The starting design is a nanobody set against a CRS1/YhbY domain protein from Candidatus Kinetoplastibacterium.

Target, possibly one domain of a longer protein: MYNTKNTETKNQKHNKLKITSHKLKPIVTISYKGFTLPVHKEIDVALKAHELIKIKINKKEKIEREEIINKICNDLNCTLIKSIGRIIVIYRENIE

Starting nanobody: QVKLEESGGGLVQAGGSLRLSCAASGSVSRIFIMGWFRQAPGKEREFVADIHLRDGRIYYADSVKGRFTIYRDNYKNTVYLQMNSLKPEDTAVYYCNAILRGTLEEYWGQGTQVTVSS

This is the structural model for those sequences.
């Protein structure tokens, strides 16, 4: 269970990481088709390679974006660092 | 438990160059991102450049792109900022920043003053 409860506390601790990360460029875009199996795989590969990535979510409704964010973080065991508009930054340490 | 020590600041004429250094000590094997921020009087601290140590990604603020180069010396746990074609608007205190893997804890140096005279 990966957890939005701890995300707010971690986001407060990560205030400078939010500043540092704003120059990242999105490397995954989630289209109106949503969080499909190919997108899931693409994000997993990106987290393994880069650990800290920016994703653009092309959904207009905030509720839909939040559902996708929660599913990404739960399914991929990653931490939400920043969420502004259609842009999120997520982190997962690759211990391999 | 990372300590960052900056050096290389000073006074330089517009068009000149300086090289800043940031030497890291302590838990240096855990460092994930190292970079530079700057703060001019009366302004907010702003991003300058960073290097992501795992995959080598490098990012620059638009205002310094093409003039500044960030690079690292793995052997000495040191990151450098080569600043060329300096302008008076580059005048600021420059801070080194490090972020650790896993914990994402952030560490800052004491800052080094860069002053570019016209």
């Amino acid at each position: 269970m990966y957890n939005t409860k701890n995300t707010e506390t971690k986001n407060q601790k990560h205030n400078k990481l939010k500043i540092t990360s704003h120059k990242l460029k999105p490397i995954v875009t989630i289209s109106y088709k949503g969080f499909t199996l190919p997108v899931h795989k693409e994000i997993d590969v990106a987290l393994k390679a880069h650990e800290l990535i920016k994703i653009k979510i092309n959904k207009k409704e905030k509720i839909e974006r939040e559902e996708i964010i929660n599913k990404i973080c739960n399914d991929l065991n990653c931490t939400l660092i920043k969420s502004i508009g259609r842009i999120i930054v997520i982190y997962r340490e690759n211990i391999e | 438990q990372v300590k960052l020590e900056e050096s290389g600041g000073g006074l330089v004429q517009a068009g000149g160059s300086l090289r800043l250094s940031c030497a890291a000590s302590g838990s240096v094997s855990r460092i994930f991102i190292m970079g530079w921020f700057r703060q001019a009087p009366g302004k907010e601290r702003e991003f300058v450049a960073d290097i992501h140590l795992r995959d080598g990604r490098i990012y620059y603020a638009d205002s310094v792109k093409g003039r500044f180069t960030i690079y690292r010396d793995n052997y000495k746990n040191t990151v450098y900022l080569q600043m060329n074609s300096l302008k008076p608007e580059d005048t600021a205190v420059y801070y080194c920043n490090a972020i650790l893997r896993g914990t994402l804890e952030e560490y800052w140096g004491q800052g080094t003053q860069v002053t570019v005279s016209s």

Numbering runs sequentially along each chain, without an antibody scheme. The structures and outcomes are all computed, so each verdict comes from a model and none from an experiment.

The binder's CDR1 and CDR2 meet a patch formed by target His50, Glu51, Leu52 and Tyr91. Its CDR3 and framework lie along a helical stretch that includes target Lys16, Leu17, Ile19 and Lys23. Binder arginines 30, 54 and 101 pair with target glutamates.

## Mutant 1

Problem: What does F32D, in CDR1, do to the starting design?

Solution: It brings a large predicted loss. Binder Phe32 packs against target Glu51, Leu52 and Tyr91, whereas the mutant has no reliable pose. Aspartate probably fails both by removing a broad nonpolar surface and by putting negative charge near that glutamate.

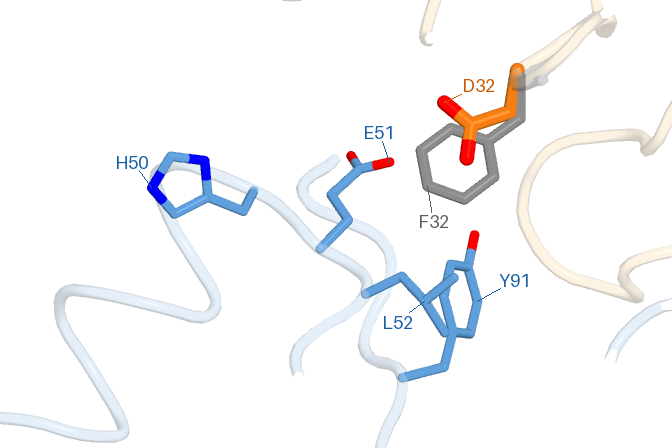
F32D beside target Glu51, Leu52 and Tyr91, with the old side chain gray, the new one orange and target residues blue. In every panel, a dashed line is a polar contact in that particular model; the description keeps to bonds found in a majority of the models.

## Mutant 2

Problem: How does D55E in CDR2 fare together with G102L in CDR3?

Solution: Predicted binding is much weaker. Binder Asp55 hydrogen-bonds to target His50, and the binder's Gly102 backbone to target Tyr91. The mutant cannot be placed confidently. A longer acid may overshoot the histidine, or leucine may restrict the loop.

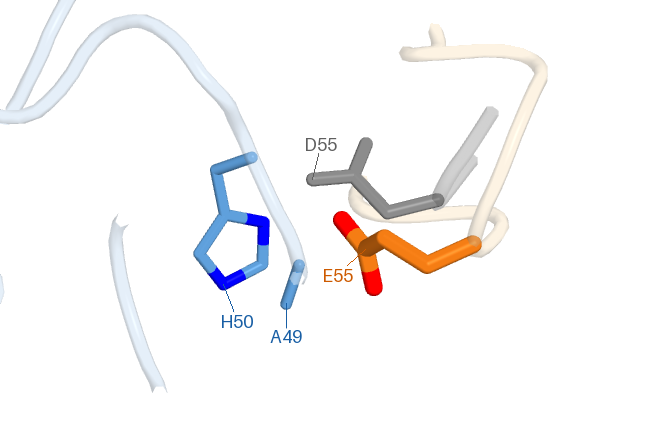
D55E near target Ala49 and His50.

## Mutant 3

Problem: What follows from R30Q, R54N and L104V, one in each CDR?

Solution: The mutant is inferior by the score, and its pose is uncertain. Neutral amides cannot keep the salt bridges from binder Arg30 to target Glu93 and binder Arg54 to target Glu51. Valine also shortens a side chain resting on target His14, Leu17 and Tyr91. Their separate costs are unknown.

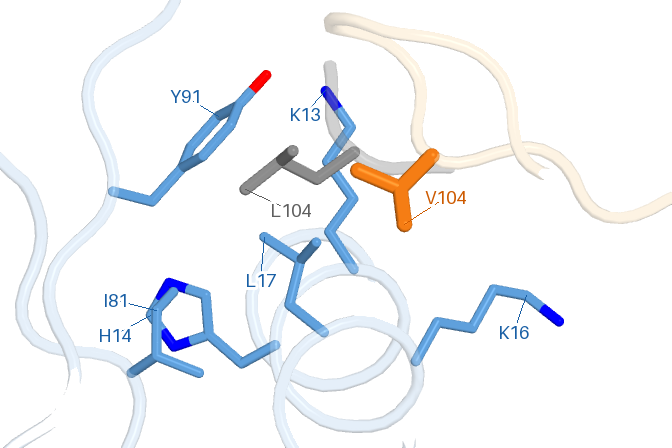
L104V among target His14, Leu17 and Tyr91.

## Mutant 4

Problem: What happens when F32L accompanies D55S?

Solution: The pair is predicted to destabilize the complex. No dependable pose emerges, but leucine may cover target Leu52 and Tyr91 less well than a flat ring, and serine may not reach target His50 as aspartate does.

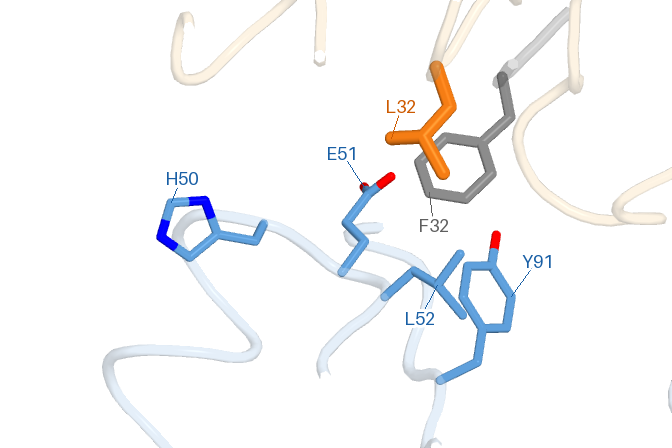
F32L facing target Glu51, Leu52 and Tyr91.

## Mutant 5

Problem: How do the neighboring CDR2 swaps H52F and L53I fare?

Solution: They give a predicted gain and become the running best. Binder His52 only grazes target Leu24 and Leu52, while phenylalanine packs on the latter. Binder position 53 has no persistent contact either way, and binder Arg54 loses its packing on target Glu51. A less polar ring plausibly suits the leucines, though neither swap is tested alone.

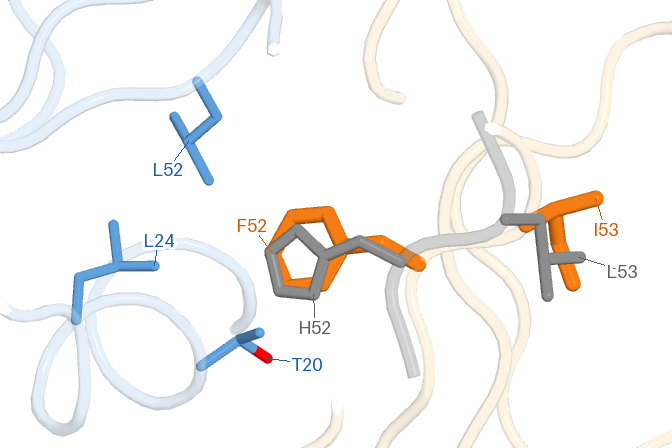
H52F and L53I with target Thr20, Leu24 and Leu52.

## Mutant 6

Problem: What do R30K, D55Y and L104Y do to the running best?

Solution: They are predicted to be very damaging. Lysine keeps the charge that pairs with target Glu93. The tyrosines, however, replace the acid bonded to target His50 and the leucine against target Leu17 and Tyr91. Crowding is possible, but there is no trustworthy pose to confirm it.

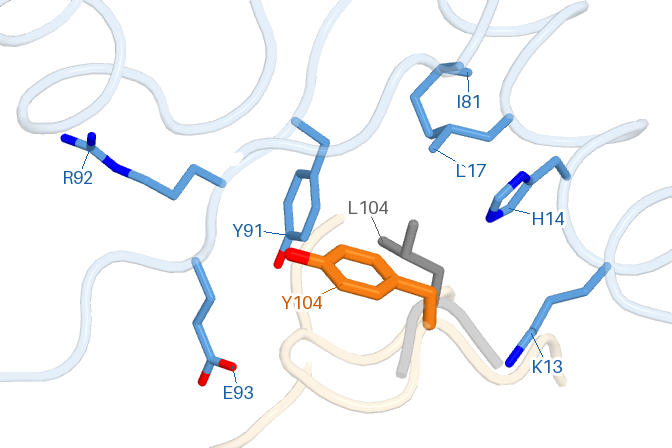
L104Y near target His14, Leu17 and Tyr91.

## Mutant 7

Problem: How does the binder respond to F32E, D50S and L104Q?

Solution: Predicted binding weakens sharply, and the pose is unresolved. Binder Asp50 merely brushes target Thr20 at this stage. The likelier costs are polar replacements for binder Phe32 and Leu104, both packed on target Tyr91, with glutamate also bringing like charge toward target Glu51.

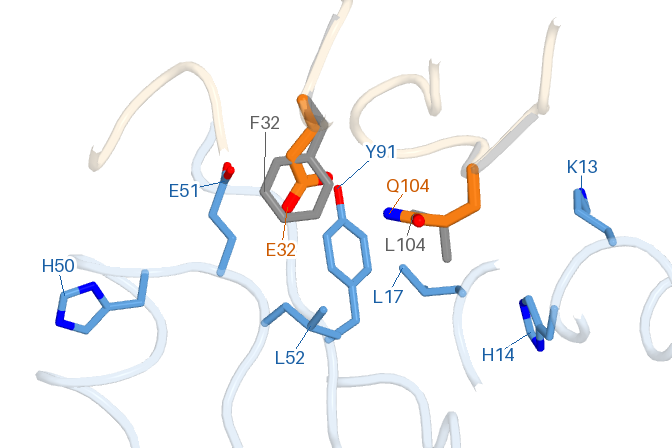
L104Q and F32E around target Leu17, Glu51, Leu52 and Tyr91.

## Mutant 8

Problem: What comes of Y59S in CDR2 with R101I and T103S in CDR3?

Solution: The result is a large predicted loss. Binder Tyr59 lies against target Lys23 and Leu24, and binder Arg101 pairs with target Glu51 and bonds to the target's Asn94 backbone. Binder Thr103 hardly meets the target. With no settled pose, lost bulk at 59 and lost charge at 101 remain suspects.

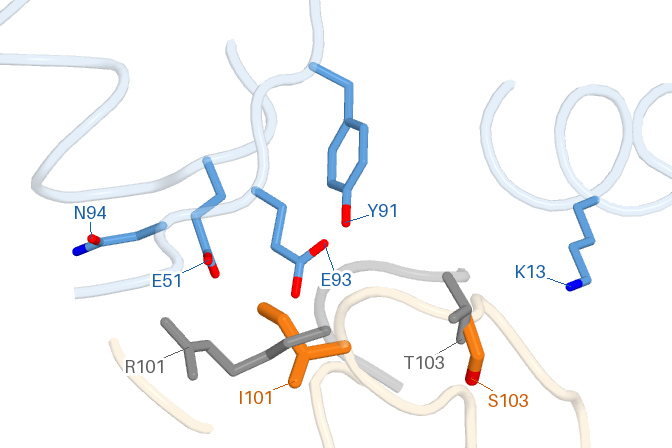
R101I and T103S near target Lys13, Glu51, Glu93 and Asn94.

## Mutant 9

Problem: Where do R57V, Y59E and E106N leave the design?

Solution: It is far inferior by the score, with no convincing pose. Binder Arg57 hydrogen-bonds to the backbone of target His50 and Leu52, which a valine side chain cannot do. The other swaps may disturb the packing of binder Tyr59 on target Lys23 and Leu24, and of binder Glu106 on target Lys16.

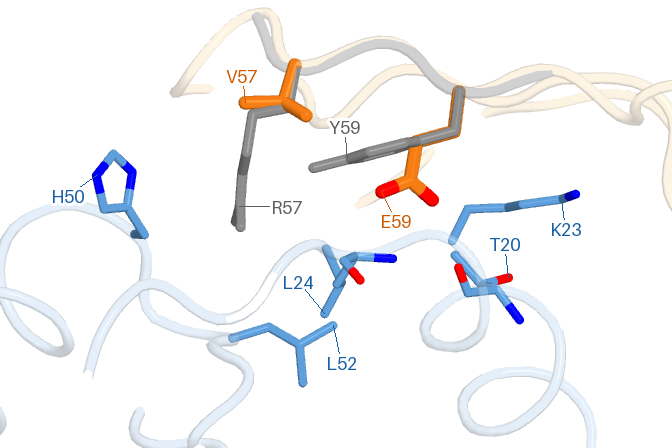
Y59E and R57V beside target Lys23, Leu24, His50 and Leu52.

## Mutant 10

Problem: What is the effect of R30N, R57N and E106H?

Solution: They are predicted to destabilize the complex greatly, leaving its arrangement uncertain. Asparagine lacks the charge to pair with target Glu93 from position 30, and probably the length to reach the target backbone from 57. Histidine also removes an acid beside target Lys16.

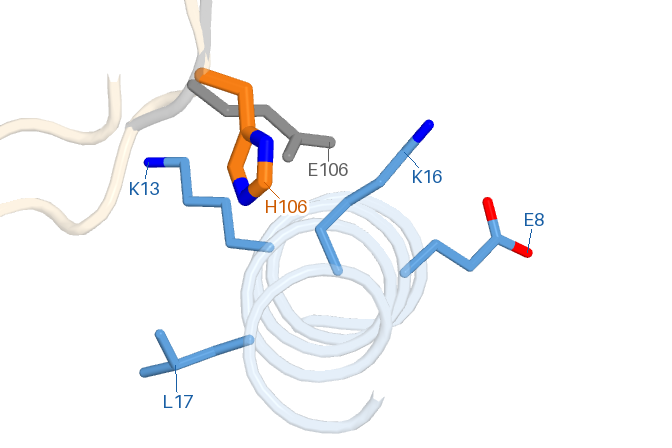
E106H near target Lys13, Lys16 and Leu17.

## Mutant 11

Problem: How do M34V, Y59L and E105D, spread across the CDRs, fare?

Solution: They are predicted to be advantageous and join the running best. Binder Tyr59 packs on target Lys23 and Leu24; leucine instead meets target Thr20 and Lys23, while binder Phe52 picks up target Leu24. Binder positions 34 and 105 make no lasting contact before or after. Leucine may fit the helix more snugly, but the gain belongs to the trio.

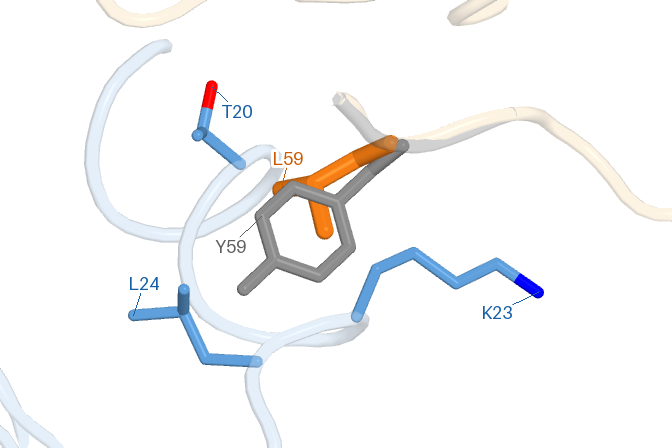
Y59L against target Thr20, Lys23 and Leu24.

## Mutant 12

Problem: What happens with F32Y, R57L and R101Y?

Solution: Predicted binding is far weaker, and no pose is reliable. Tyrosine keeps the ring at 32, but the other swaps remove the arginines that bond to the target's His50 and Leu52 backbone and pair with target Glu51. This says little about the added hydroxyl alone.

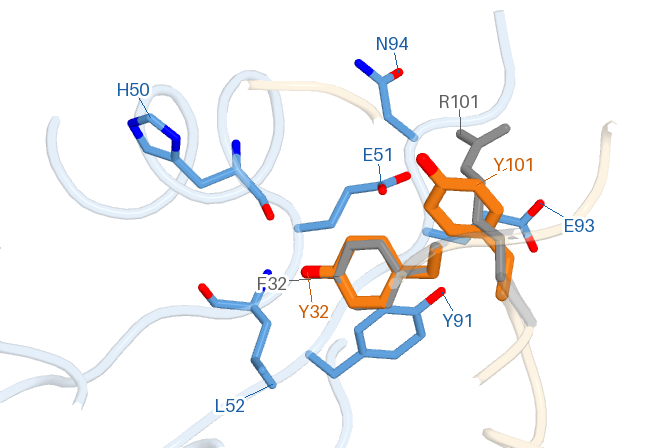
F32Y and R101Y around target Glu51, Leu52, Tyr91 and Asn94.

## Mutant 13

Problem: What does L104T do by itself in CDR3?

Solution: It is superior by the score and becomes the running best. Binder Leu104 packs on target His14, Leu17 and Tyr91; threonine instead makes a backbone-to-backbone hydrogen bond with target Lys13. Binder Phe32 gains target Leu17, binder Leu59 gains target Leu24, and binder Ile99 gains target Lys13.

In exchange, binder Arg30 loses its salt bridge, and binder Arg101 and Gly102 lose their bonds to target Asn94 and Tyr91, respectively. The smaller residue seems to let the interface resettle, though size alone is no guarantee, since valine belongs to an earlier losing trio.

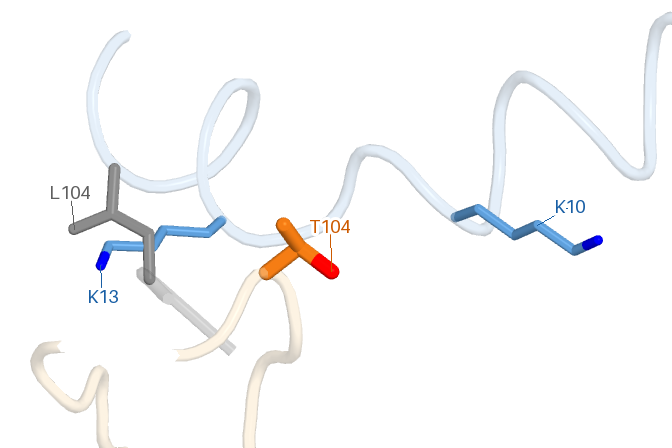
L104T with target Lys10 and Lys13.

## Mutant 14

Problem: How does the running best take R54H, T104Y and D105Q?

Solution: The swaps bring a large predicted loss and an indeterminate pose. Histidine is unlikely to preserve binder Arg54's salt bridge to target Glu51 or its bond to the target's Asn94 backbone. Tyrosine may push the loop off target Lys13. Binder Asp105 has only glancing contacts to lose.

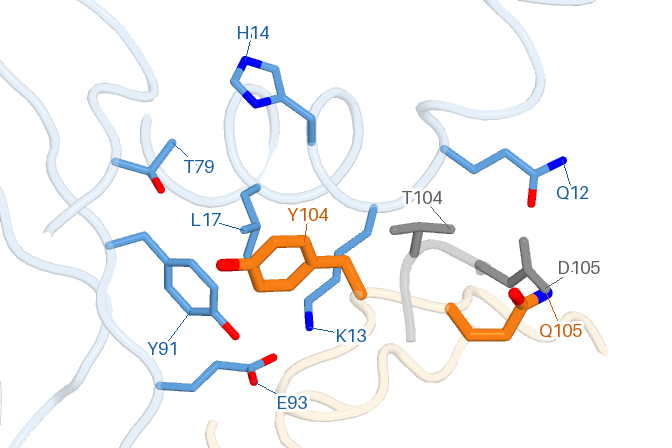
T104Y and D105Q near target Gln12, Lys13 and Leu17.

## Mutant 15

Problem: What does the single CDR2 swap L59R do?

Solution: It is predicted to be highly damaging. Binder Leu59 nestles against target Thr20, Lys23 and Leu24, while the mutant has no secure placement. Arginine probably suits this spot poorly because it brings positive charge to a lysine and replaces compact nonpolar packing.

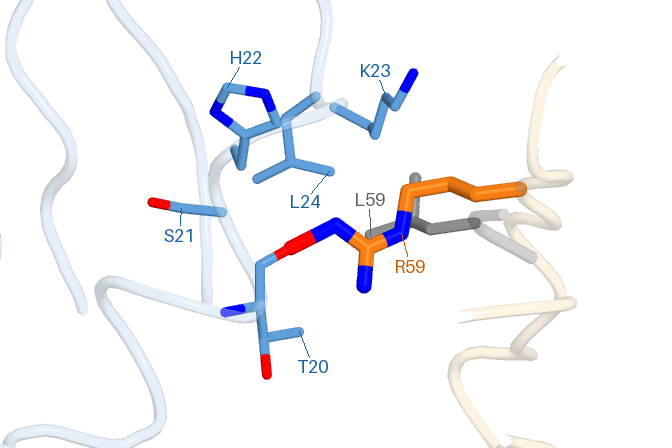
L59R beside target Thr20, Lys23 and Leu24.

## Mutant 16

Problem: What results from pairing R101W with G102D in CDR3?

Solution: The pair is far inferior by the score, without a credible pose. Tryptophan cannot keep binder Arg101's salt bridge to target Glu51. The binder's Gly102 backbone now bonds to target Glu93, so aspartate there may be repelled.

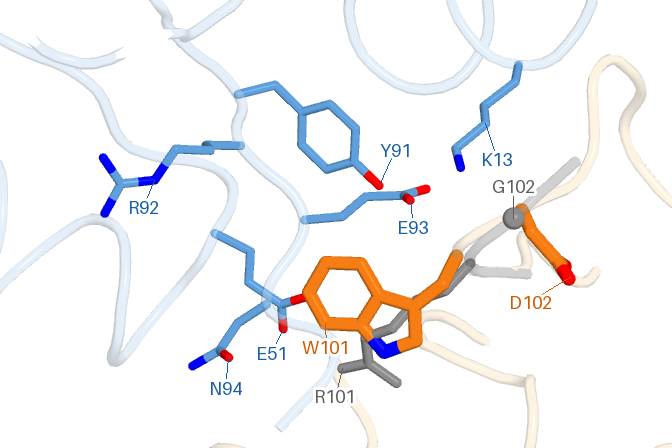
R101W and G102D near target Glu51, Tyr91 and Glu93.

## Mutant 17

Problem: How does L59H fare alone?

Solution: Predicted binding is much weaker. Of leucine's three target partners, histidine keeps Lys23 and loses Thr20 and Leu24. Binder Trp108 gains packing on target Lys16, but binder Asp50 loses its salt bridge to that lysine. Backbone bonds from binder Thr104 to target Lys13 and binder Glu106 to target Gln12 also vanish. A poor fit at 59 apparently loosens the hold along the helix.

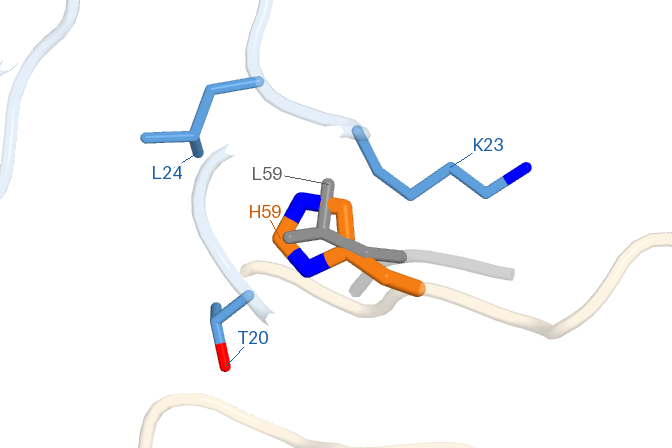
L59H with target Thr20, Lys23 and Leu24.

## Mutant 18

Problem: What do D50G, R57Q and L59Y do together in CDR2?

Solution: They are predicted to destabilize the complex severely, and the pose is uncertain. Glycine removes binder Asp50's links to target Lys16 and Thr20, and glutamine may miss the target backbone that binder Arg57 reaches. Tyrosine at 59 works in earlier designs, so its share of the loss is unclear.

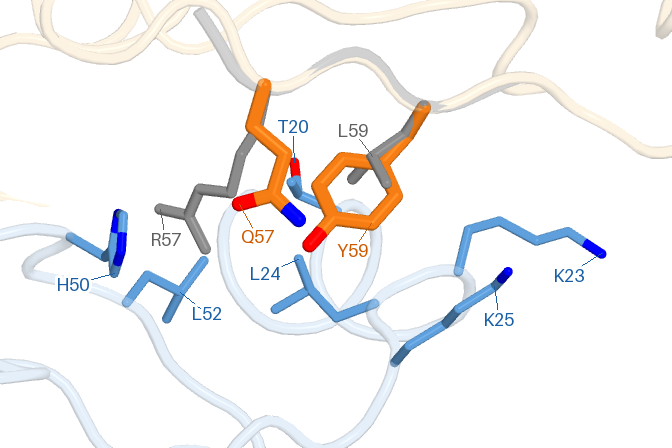
L59Y and R57Q near target Lys23, Leu24, His50 and Leu52.

## What the target wants

The overall best is mutant 13, carrying M34V, H52F, L53I, Y59L, L104T and E105D. It is far superior to the start by the score, and its predicted interface is confident.

Final sequence: QVKLEESGGGLVQAGGSLRLSCAASGSVSRIFIVGWFRQAPGKEREFVADIFIRDGRILYADSVKGRFTIYRDNYKNTVYLQMNSLKPEDTAVYYCNAILRGTTDEYWGQGTQVTVSS

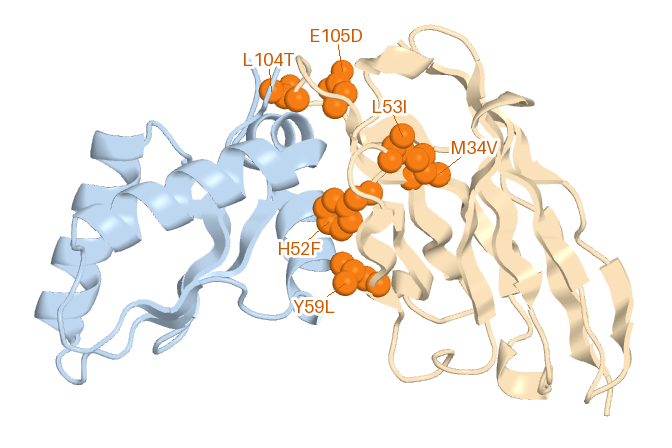
The final complex, with the target pale blue, the binder pale orange and side chains that differ from the start as orange spheres.

The predictions favor nonpolar packing at three binder positions: Phe32 against target Leu17, Leu52 and Tyr91, Phe52 against target Thr20 and Leu52, and Leu59 against target Thr20, Lys23 and Leu24. Framework Phe37 and Phe47 cover target Ile19. At binder position 104 they favor threonine over leucine, with the CDR3 backbone bonding to target Lys13.

Around this packing, the favored design matches the target's polar groups. Binder Arg54 and Arg101 pair with target Glu51, and binder Arg57 reaches the target's His50 and Leu52 backbone. Binder Asp50, Asp55 and Asp62 meet target Lys16, His50 and Lys23, respectively.

The clearest things to avoid, each predicted from a single swap, are aspartate at binder position 32 and arginine or histidine at 59. Replacing binder Arg54, Asp55, Arg57, Arg101 or Gly102 also looks risky, though that evidence comes only from combined swaps.